Fifteen variants of a minibinder against an archaeal peptidylprolyl isomerase

The target here was a peptidylprolyl isomerase from Archaea, possibly one domain of a longer protein. Enzymes of this family help proteins fold by catalysing rotation about the peptide bond before proline.

The target sequence: MQLTWNGGADSGTVTIELYPDLAPVHVENFKLLVENGDYDGTIFHRIIDDFMIQGGDFTNGDGTGGHAAKWFGYCNGQQTTESECGTTSFTIPDEATLPGALDHKPCTISMAKTSSPNTGGSQFFLIPEDSTPSWLDGQHTVFGEITSGCDHVTAISAVETGANDRPAQNVELLSATFVGSETKPWYQFW

The site mixed several kinds of surface. Target residues I48, F51, M52, F125, W135 and L136 offered nonpolar and aromatic area, while D49, D50, D130 and D165 supplied negative charge. Around them lay R46, K113 and a run of small polar residues, T114, S115, S131 and T132.

The binder was a 63-residue minibinder of three helices.

The starting sequence: MKKIYNEFFEQLKEEGIELSEEEKEEFIAFAIEELKKKKMGHPPSKKEHLEALKEIFKLWLKQ

In the starting model, binder K3 on helix 1 formed a salt bridge with target D49, and M1 paired backbone to backbone with D50. L35, K36 and H49 lay against W135. The loop between helices 2 and 3 carried H42, P43 and P44, which reached R46, F51 and their neighbours. Structures and effects alike were computed, never measured, so treat everything that follows as likely but unverified. This design was the first incumbent, and each variant was built on the incumbent of its moment.

The first variant was K2I/M40N. K2, on helix 1, had only grazed target D50, and M40, in the loop, had made slight contact with W135 and H140. K2I/M40N likely left complex formation about unaffected, so the incumbent stayed. I2 found no lasting partner, while N40 gained a backbone pairing with T114. The binder also shifted: L35, K36 and K38 gained backbone hydrogen bonds to S115 or S116, but K3 lost its salt bridge with D49. Those gains and losses may have cancelled.

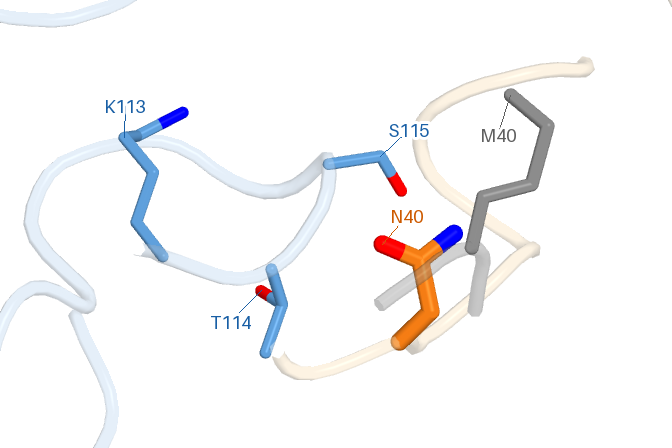
Close-up of M40N, with the old binder laid onto the new pose, near target K113, T114 and S115; old side chain gray, new one orange, target residues blue. Dashes in these pictures mark polar contacts in a single prediction; the text counts only contacts that most of the models share.

Next came L35I/P43A/P44I/E48K. L35 had rested on target W135. P43 had covered F51, M52, A112, F125 and L136, and P44 had sat on F51; both also had backbone hydrogen bonds to R46. E48, on helix 3, had only brushed R46. Checked in silico, this looked like a binder downgrade, and the incumbent stayed. The model gave no dependable placement, so new contacts can't be read. One possible factor is that alanine at 43 offers less nonpolar surface than proline, though four swaps came together.

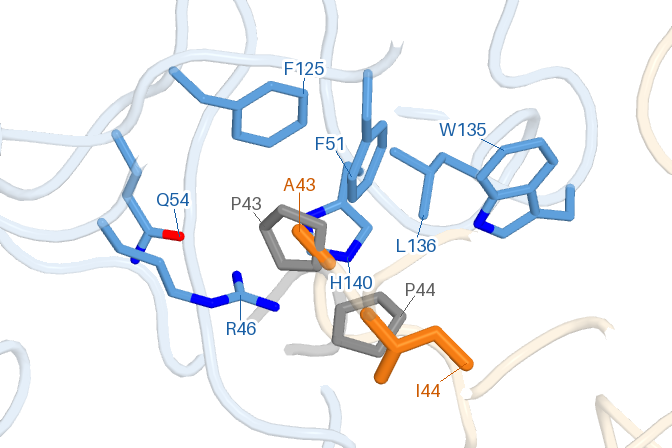
Close-up of P43A and P44I, with target R46, F51, Q54, F125, W135, L136 and H140.

The K36Y/A52L variant changed helices 2 and 3. K36 had lain along target W135, with a backbone hydrogen bond to Q139. A52 had no steady contact with the target. With K36Y/A52L, the predicted hold of the binder on the target loosened, and the incumbent stayed. The pose was again unreliable, so the contacts don't say which swap was responsible, or why.

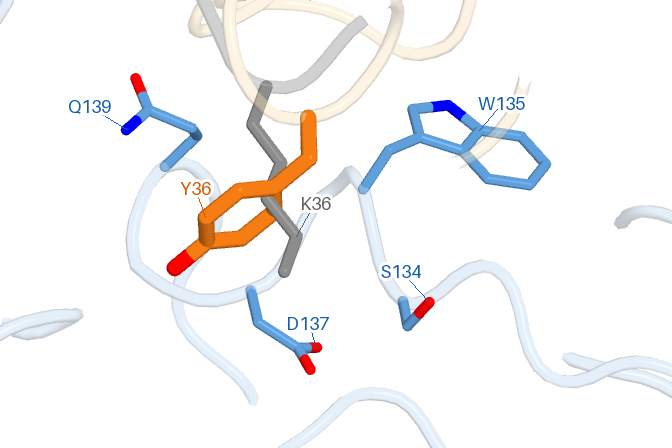
Close-up of K36Y, with target S134, W135, D137 and Q139.

M1I/P44G touched the binder's first residue and its loop. M1 had paired through its backbone with target D50; P44 had covered F51 and held R46 through its backbone. By the model's reckoning, this variant was a weaker binder than the incumbent, which was kept. No trustworthy interface emerged. Glycine has no side chain to lay against F51, which may have contributed, but M1I was there too.

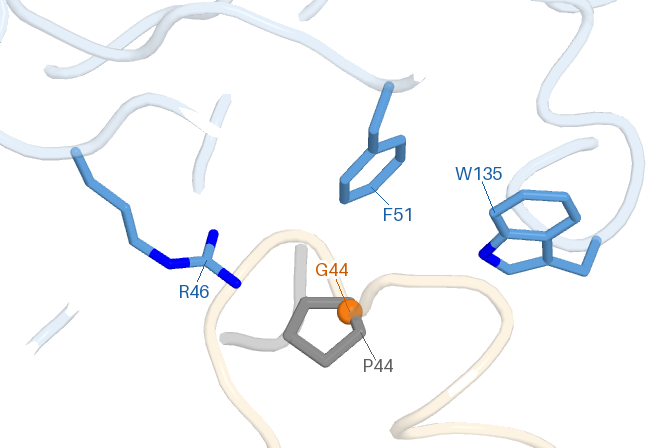
Close-up of P44G, with target R46, F51 and W135.

M40L/P43V returned to the loop. M40 had made only slight contact with target W135 and H140, while P43 had covered the F51, M52, A112, F125 and L136 patch and bonded to R46 through its backbone. Binding by this variant was predicted to surpass that of the incumbent, so it became the new one. V43 kept the bond to R46 and its contact with F51, M52 and F125, while L40 just reached S115. Nearby, K36 gained contact with S134, K39 with Q139, and G41 a backbone bond to K113; H42 lost its bonds to K113. Valine, compact and nonpolar, plausibly suited that greasy patch, but the two swaps weren't separated.

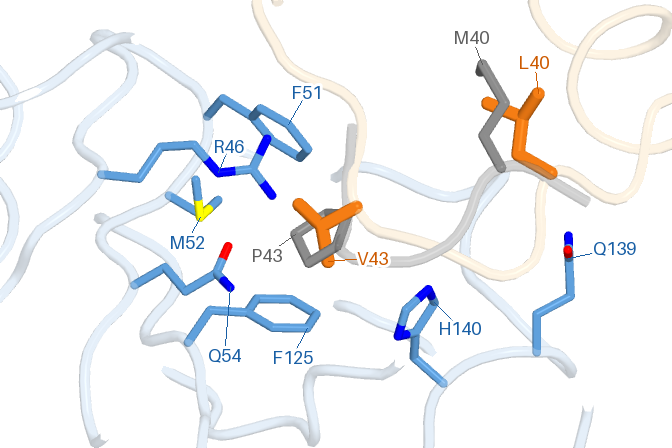
Close-up of P43V and M40L, with target R46, F51, M52, Q54, F125, Q139 and H140.

On that new incumbent came P44F/S45K. P44 sat against target F51, and S45, beside it, lightly touched R46, I48 and D165. P44F/S45K likely disfavored complex formation, and by a large margin, so the incumbent stayed. The model could not settle on a pose. Phenylalanine is much bulkier than proline, and the loop may not have had room for it.

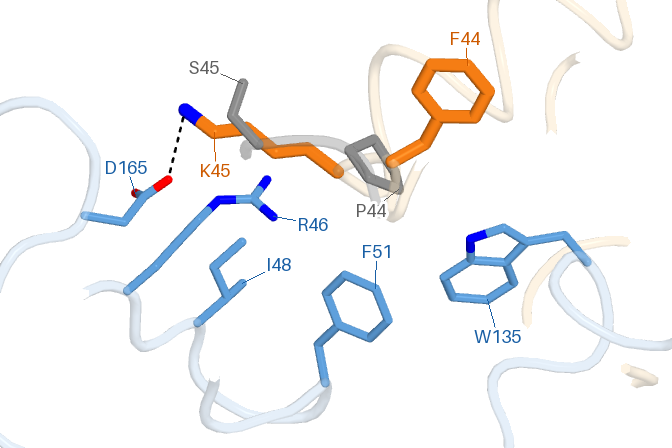
Close-up of P44F and S45K, with target R46, I48, F51, W135 and D165.

K39R/V43A/P44V/S45T spread four swaps along the same loop. K39 had rested on target Q139, V43 on F51, M52 and F125, and P44 on F51; S45 had made light contact with R46, I48 and D165. Checked in silico, it looked like a large binder downgrade, and the incumbent stayed. No reliable contacts came out. Trimming valine to alanine removes nonpolar surface, one plausible part of the loss, though the four can't be told apart.

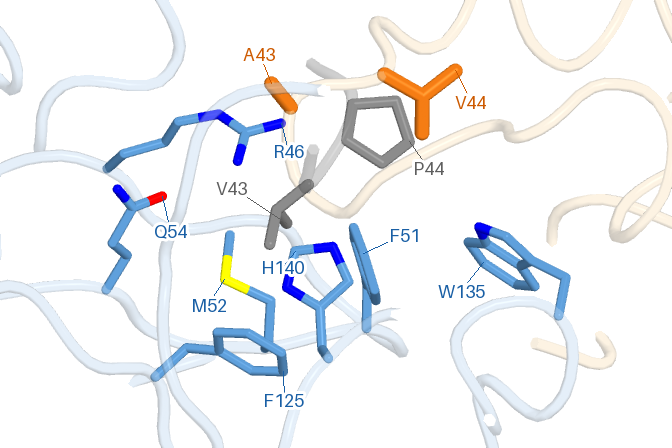
Close-up of V43A and P44V, with target R46, F51, M52, Q54, F125, W135 and H140.

I4F/K47A/L50F moved to helices 1 and 3. None of I4, K47 and L50 had a steady contact with the target. With I4F/K47A/L50F, the predicted hold of the binder on the target tightened, and this variant became the incumbent. F4 now lay against I48, while A47 and F50 still touched nothing on the target. M1 exchanged its backbone pairing with D50 for one with D130 and reached S131 and T132; K39 let go of Q139. A large nonpolar ring meeting I48 is a reasonable partial explanation.

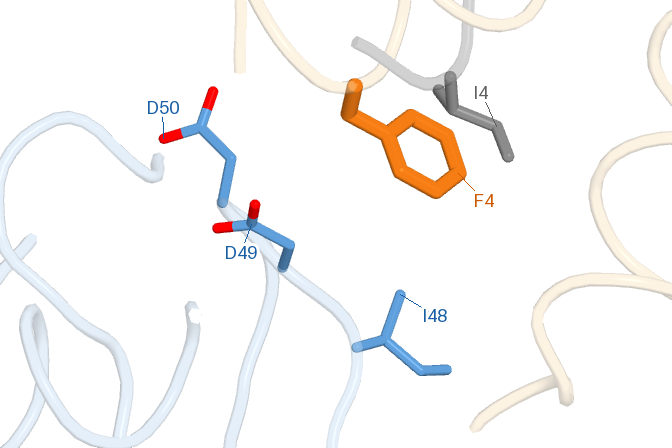
Close-up of I4F, with target I48, D49 and D50.

I32V/K36Y/K38L/K54R was built on that. I32 had lightly touched target S134 and W135, and K36 had rested on both. K38 and K54 had no steady target contact. By the model's reckoning, this variant was a stronger binder than the incumbent, and it took over. Y36 kept W135 but gave up S134, V32 touched what I32 had, and L38 and R54 stayed clear of the target. M1 lost T132. An aromatic ring against tryptophan is a sensible pairing, but the gain belongs to the set of four.

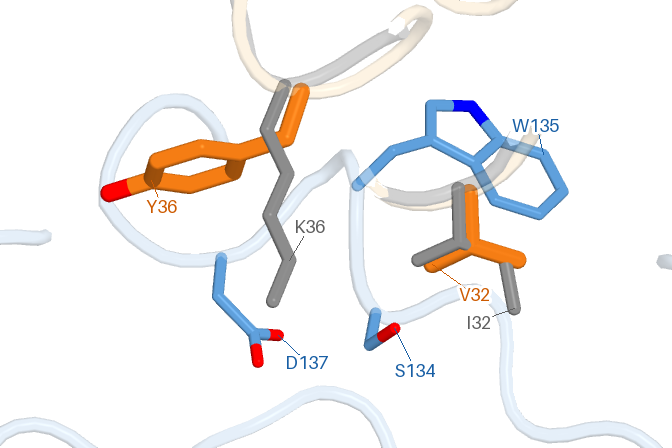
Close-up of K36Y and I32V, with target S134, W135 and D137.

G41I/K46Y followed. G41, in the loop, had backbone hydrogen bonds to target K113 and Q139. K46, at the start of helix 3, had lain on I48 with a backbone bond to D165. Binding by this variant was predicted to trail far behind that of the incumbent, which stayed. No dependable pose resulted. Isoleucine puts a bulky side chain where glycine had none, and that may have crowded the loop, though K46Y could share the blame.

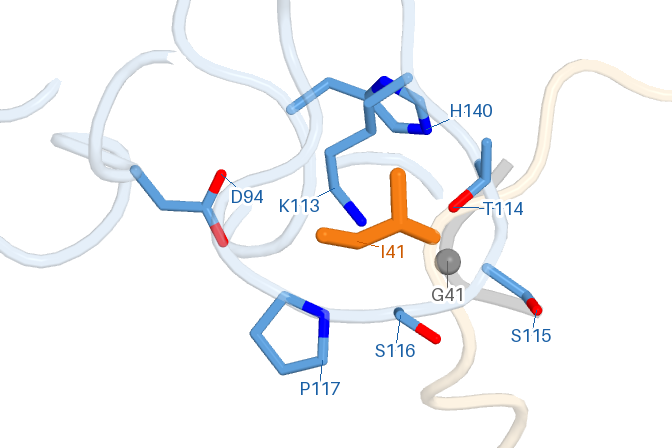
Close-up of G41I, with the variant laid onto the earlier design's pose, near target D94, K113, T114, S115, S116, P117 and H140.

L40G was a single swap. L40 had held target Q139 by a backbone hydrogen bond. L40G likely disfavored complex formation strongly, and the incumbent stayed. The interface could not be placed with confidence. Glycine makes a loop more flexible, which may have cost this one its shape.

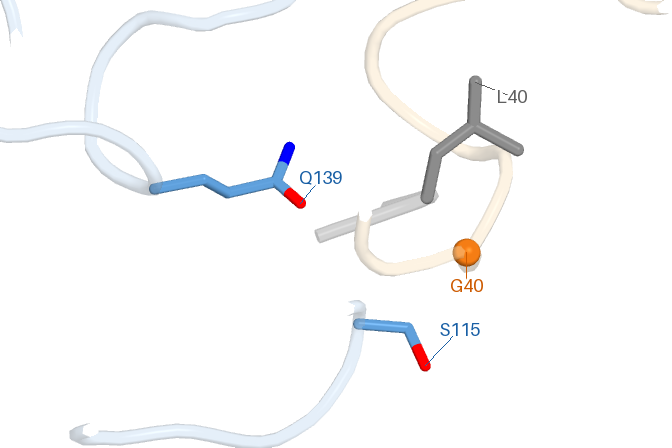
Close-up of L40G, with the variant laid onto the earlier design's pose, near target S115 and Q139.

A52L came back, this time alone. A52, on helix 3, had no steady contact with the target. Checked in silico, it looked like a binder upgrade, and it became the incumbent. L52 touched nothing on the target either. The changes were in the loop: L40 moved its backbone bond from Q139 to S115, and H42 gained a hydrogen bond to S115. The contacts don't show how position 52 brought that about.

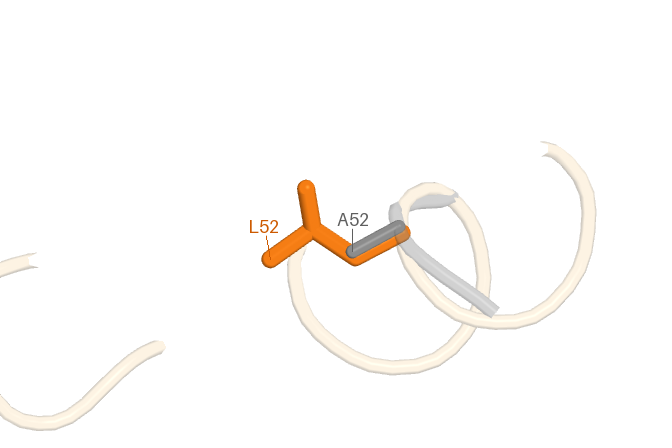
Close-up of A52L, where no target residue is close enough to be drawn.

M1E was also a single swap. M1 by now lay against target F51, S131 and P133 and paired through its backbone with D130. With M1E, the predicted hold of the binder on the target loosened greatly, and the incumbent stayed. No firm pose was found. Glutamate brings negative charge close to D130, a likely source of repulsion.

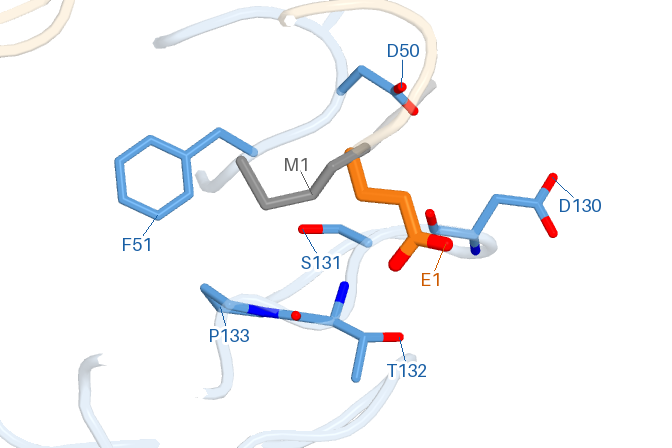
Close-up of M1E, with the variant laid onto the earlier design's pose, near target D50, F51, D130, S131, T132 and P133.

F4R/V43L/K46R changed three contact residues. F4 had rested on target I48 with a backbone bond to D50; V43 had covered F51, M52 and F125 and bonded to R46; K46 had lain on I48 and bonded to D165. By the model's reckoning, this was a far weaker binder than the incumbent, which stayed. R4 bonded to the backbone of D49 instead, and L43 left F51 and M52 for A112, L136 and H140 while keeping F125. R46 of the binder kept D165 but not I48. Losing nonpolar contact with I48 may have mattered, though no swap was isolated.

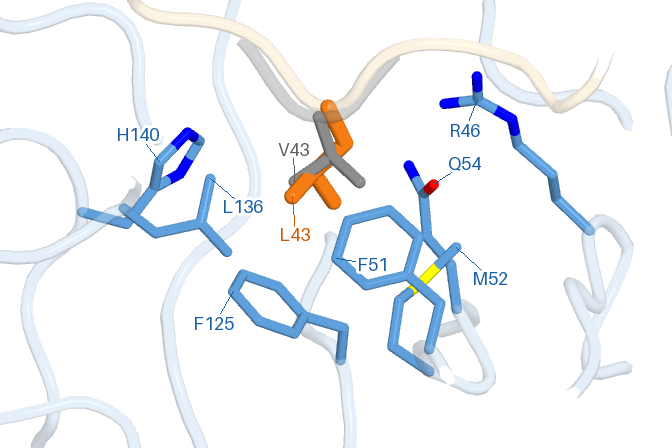
Close-up of V43L, with target R46, F51, M52, Q54, F125, L136 and H140.

M1S/Y36F/S45G/K46Y combined four swaps. M1 had covered target F51, S131 and P133 and paired with D130. Y36 had lain on W135, S45 had brushed R46, I48 and D165, and K46 had rested on I48 with its backbone bond to D165. Binding by this variant was predicted to trail far behind that of the incumbent, which stayed. The pose was not dependable. Serine is smaller and more polar than methionine and would offer less to F51 and P133, but that is only one candidate among four.

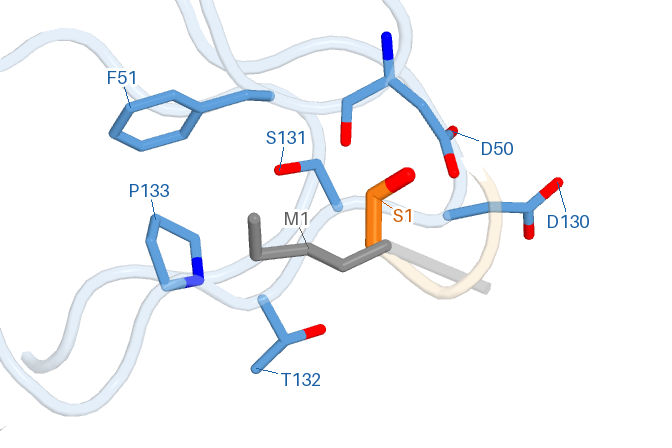
Close-up of M1S, with the variant laid onto the earlier design's pose, near target D50, F51, D130, S131, T132 and P133.

That left the A52L variant as the overall best, predicted to bind far better than the starting design. It carried I4F, I32V, K36Y, K38L, M40L, P43V, K47A, L50F, A52L and K54R.

The final sequence: MKKFYNEFFEQLKEEGIELSEEEKEEFIAFAVEELYKLKLGHVPSKAEHFELLREIFKLWLKQ

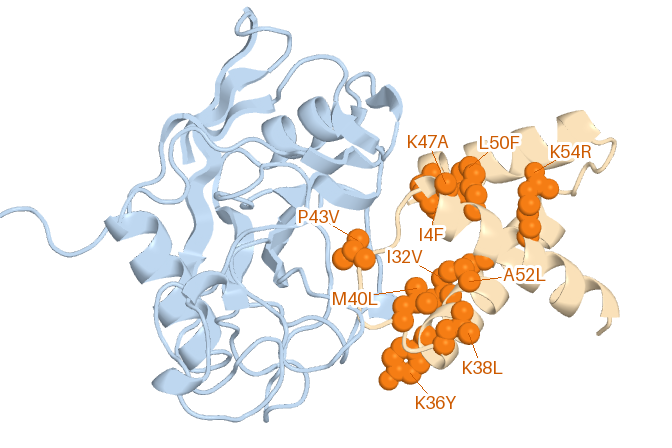
The whole final complex, target pale blue and binder pale orange, with the side chains that differ from the start as orange spheres.

So what did this target want, as far as the predictions go? At the binder's first residue they favored methionine, lying on F51 and P133; glutamate alone was costly, and isoleucine and serine appeared only in losing combinations. K3 was never varied, and its salt bridge with D49 is worth keeping. Position 4 favored a nonpolar ring against I48, and arginine there came with a loss.

Against W135, the final design used L35, Y36 and H49. Tyrosine at 36 was in one losing pair and one winning set, so its value seems to depend on its surroundings.

The loop looked least forgiving. Position 43 favored compact, nonpolar valine over alanine or leucine, though always in company. Proline at 44 outlasted glycine, valine, isoleucine and phenylalanine, again never tested alone. Leucine at 40 was clearly preferred to glycine, and G41 is best left small. Every variant that changed S45 or K46 lost, but always with other swaps, so leave both alone without assuming either is essential. Finally, A52L lost beside K36Y early on and won alone later, a reminder that a residue away from the target can still matter, and that a swap is judged only in the background that carries it.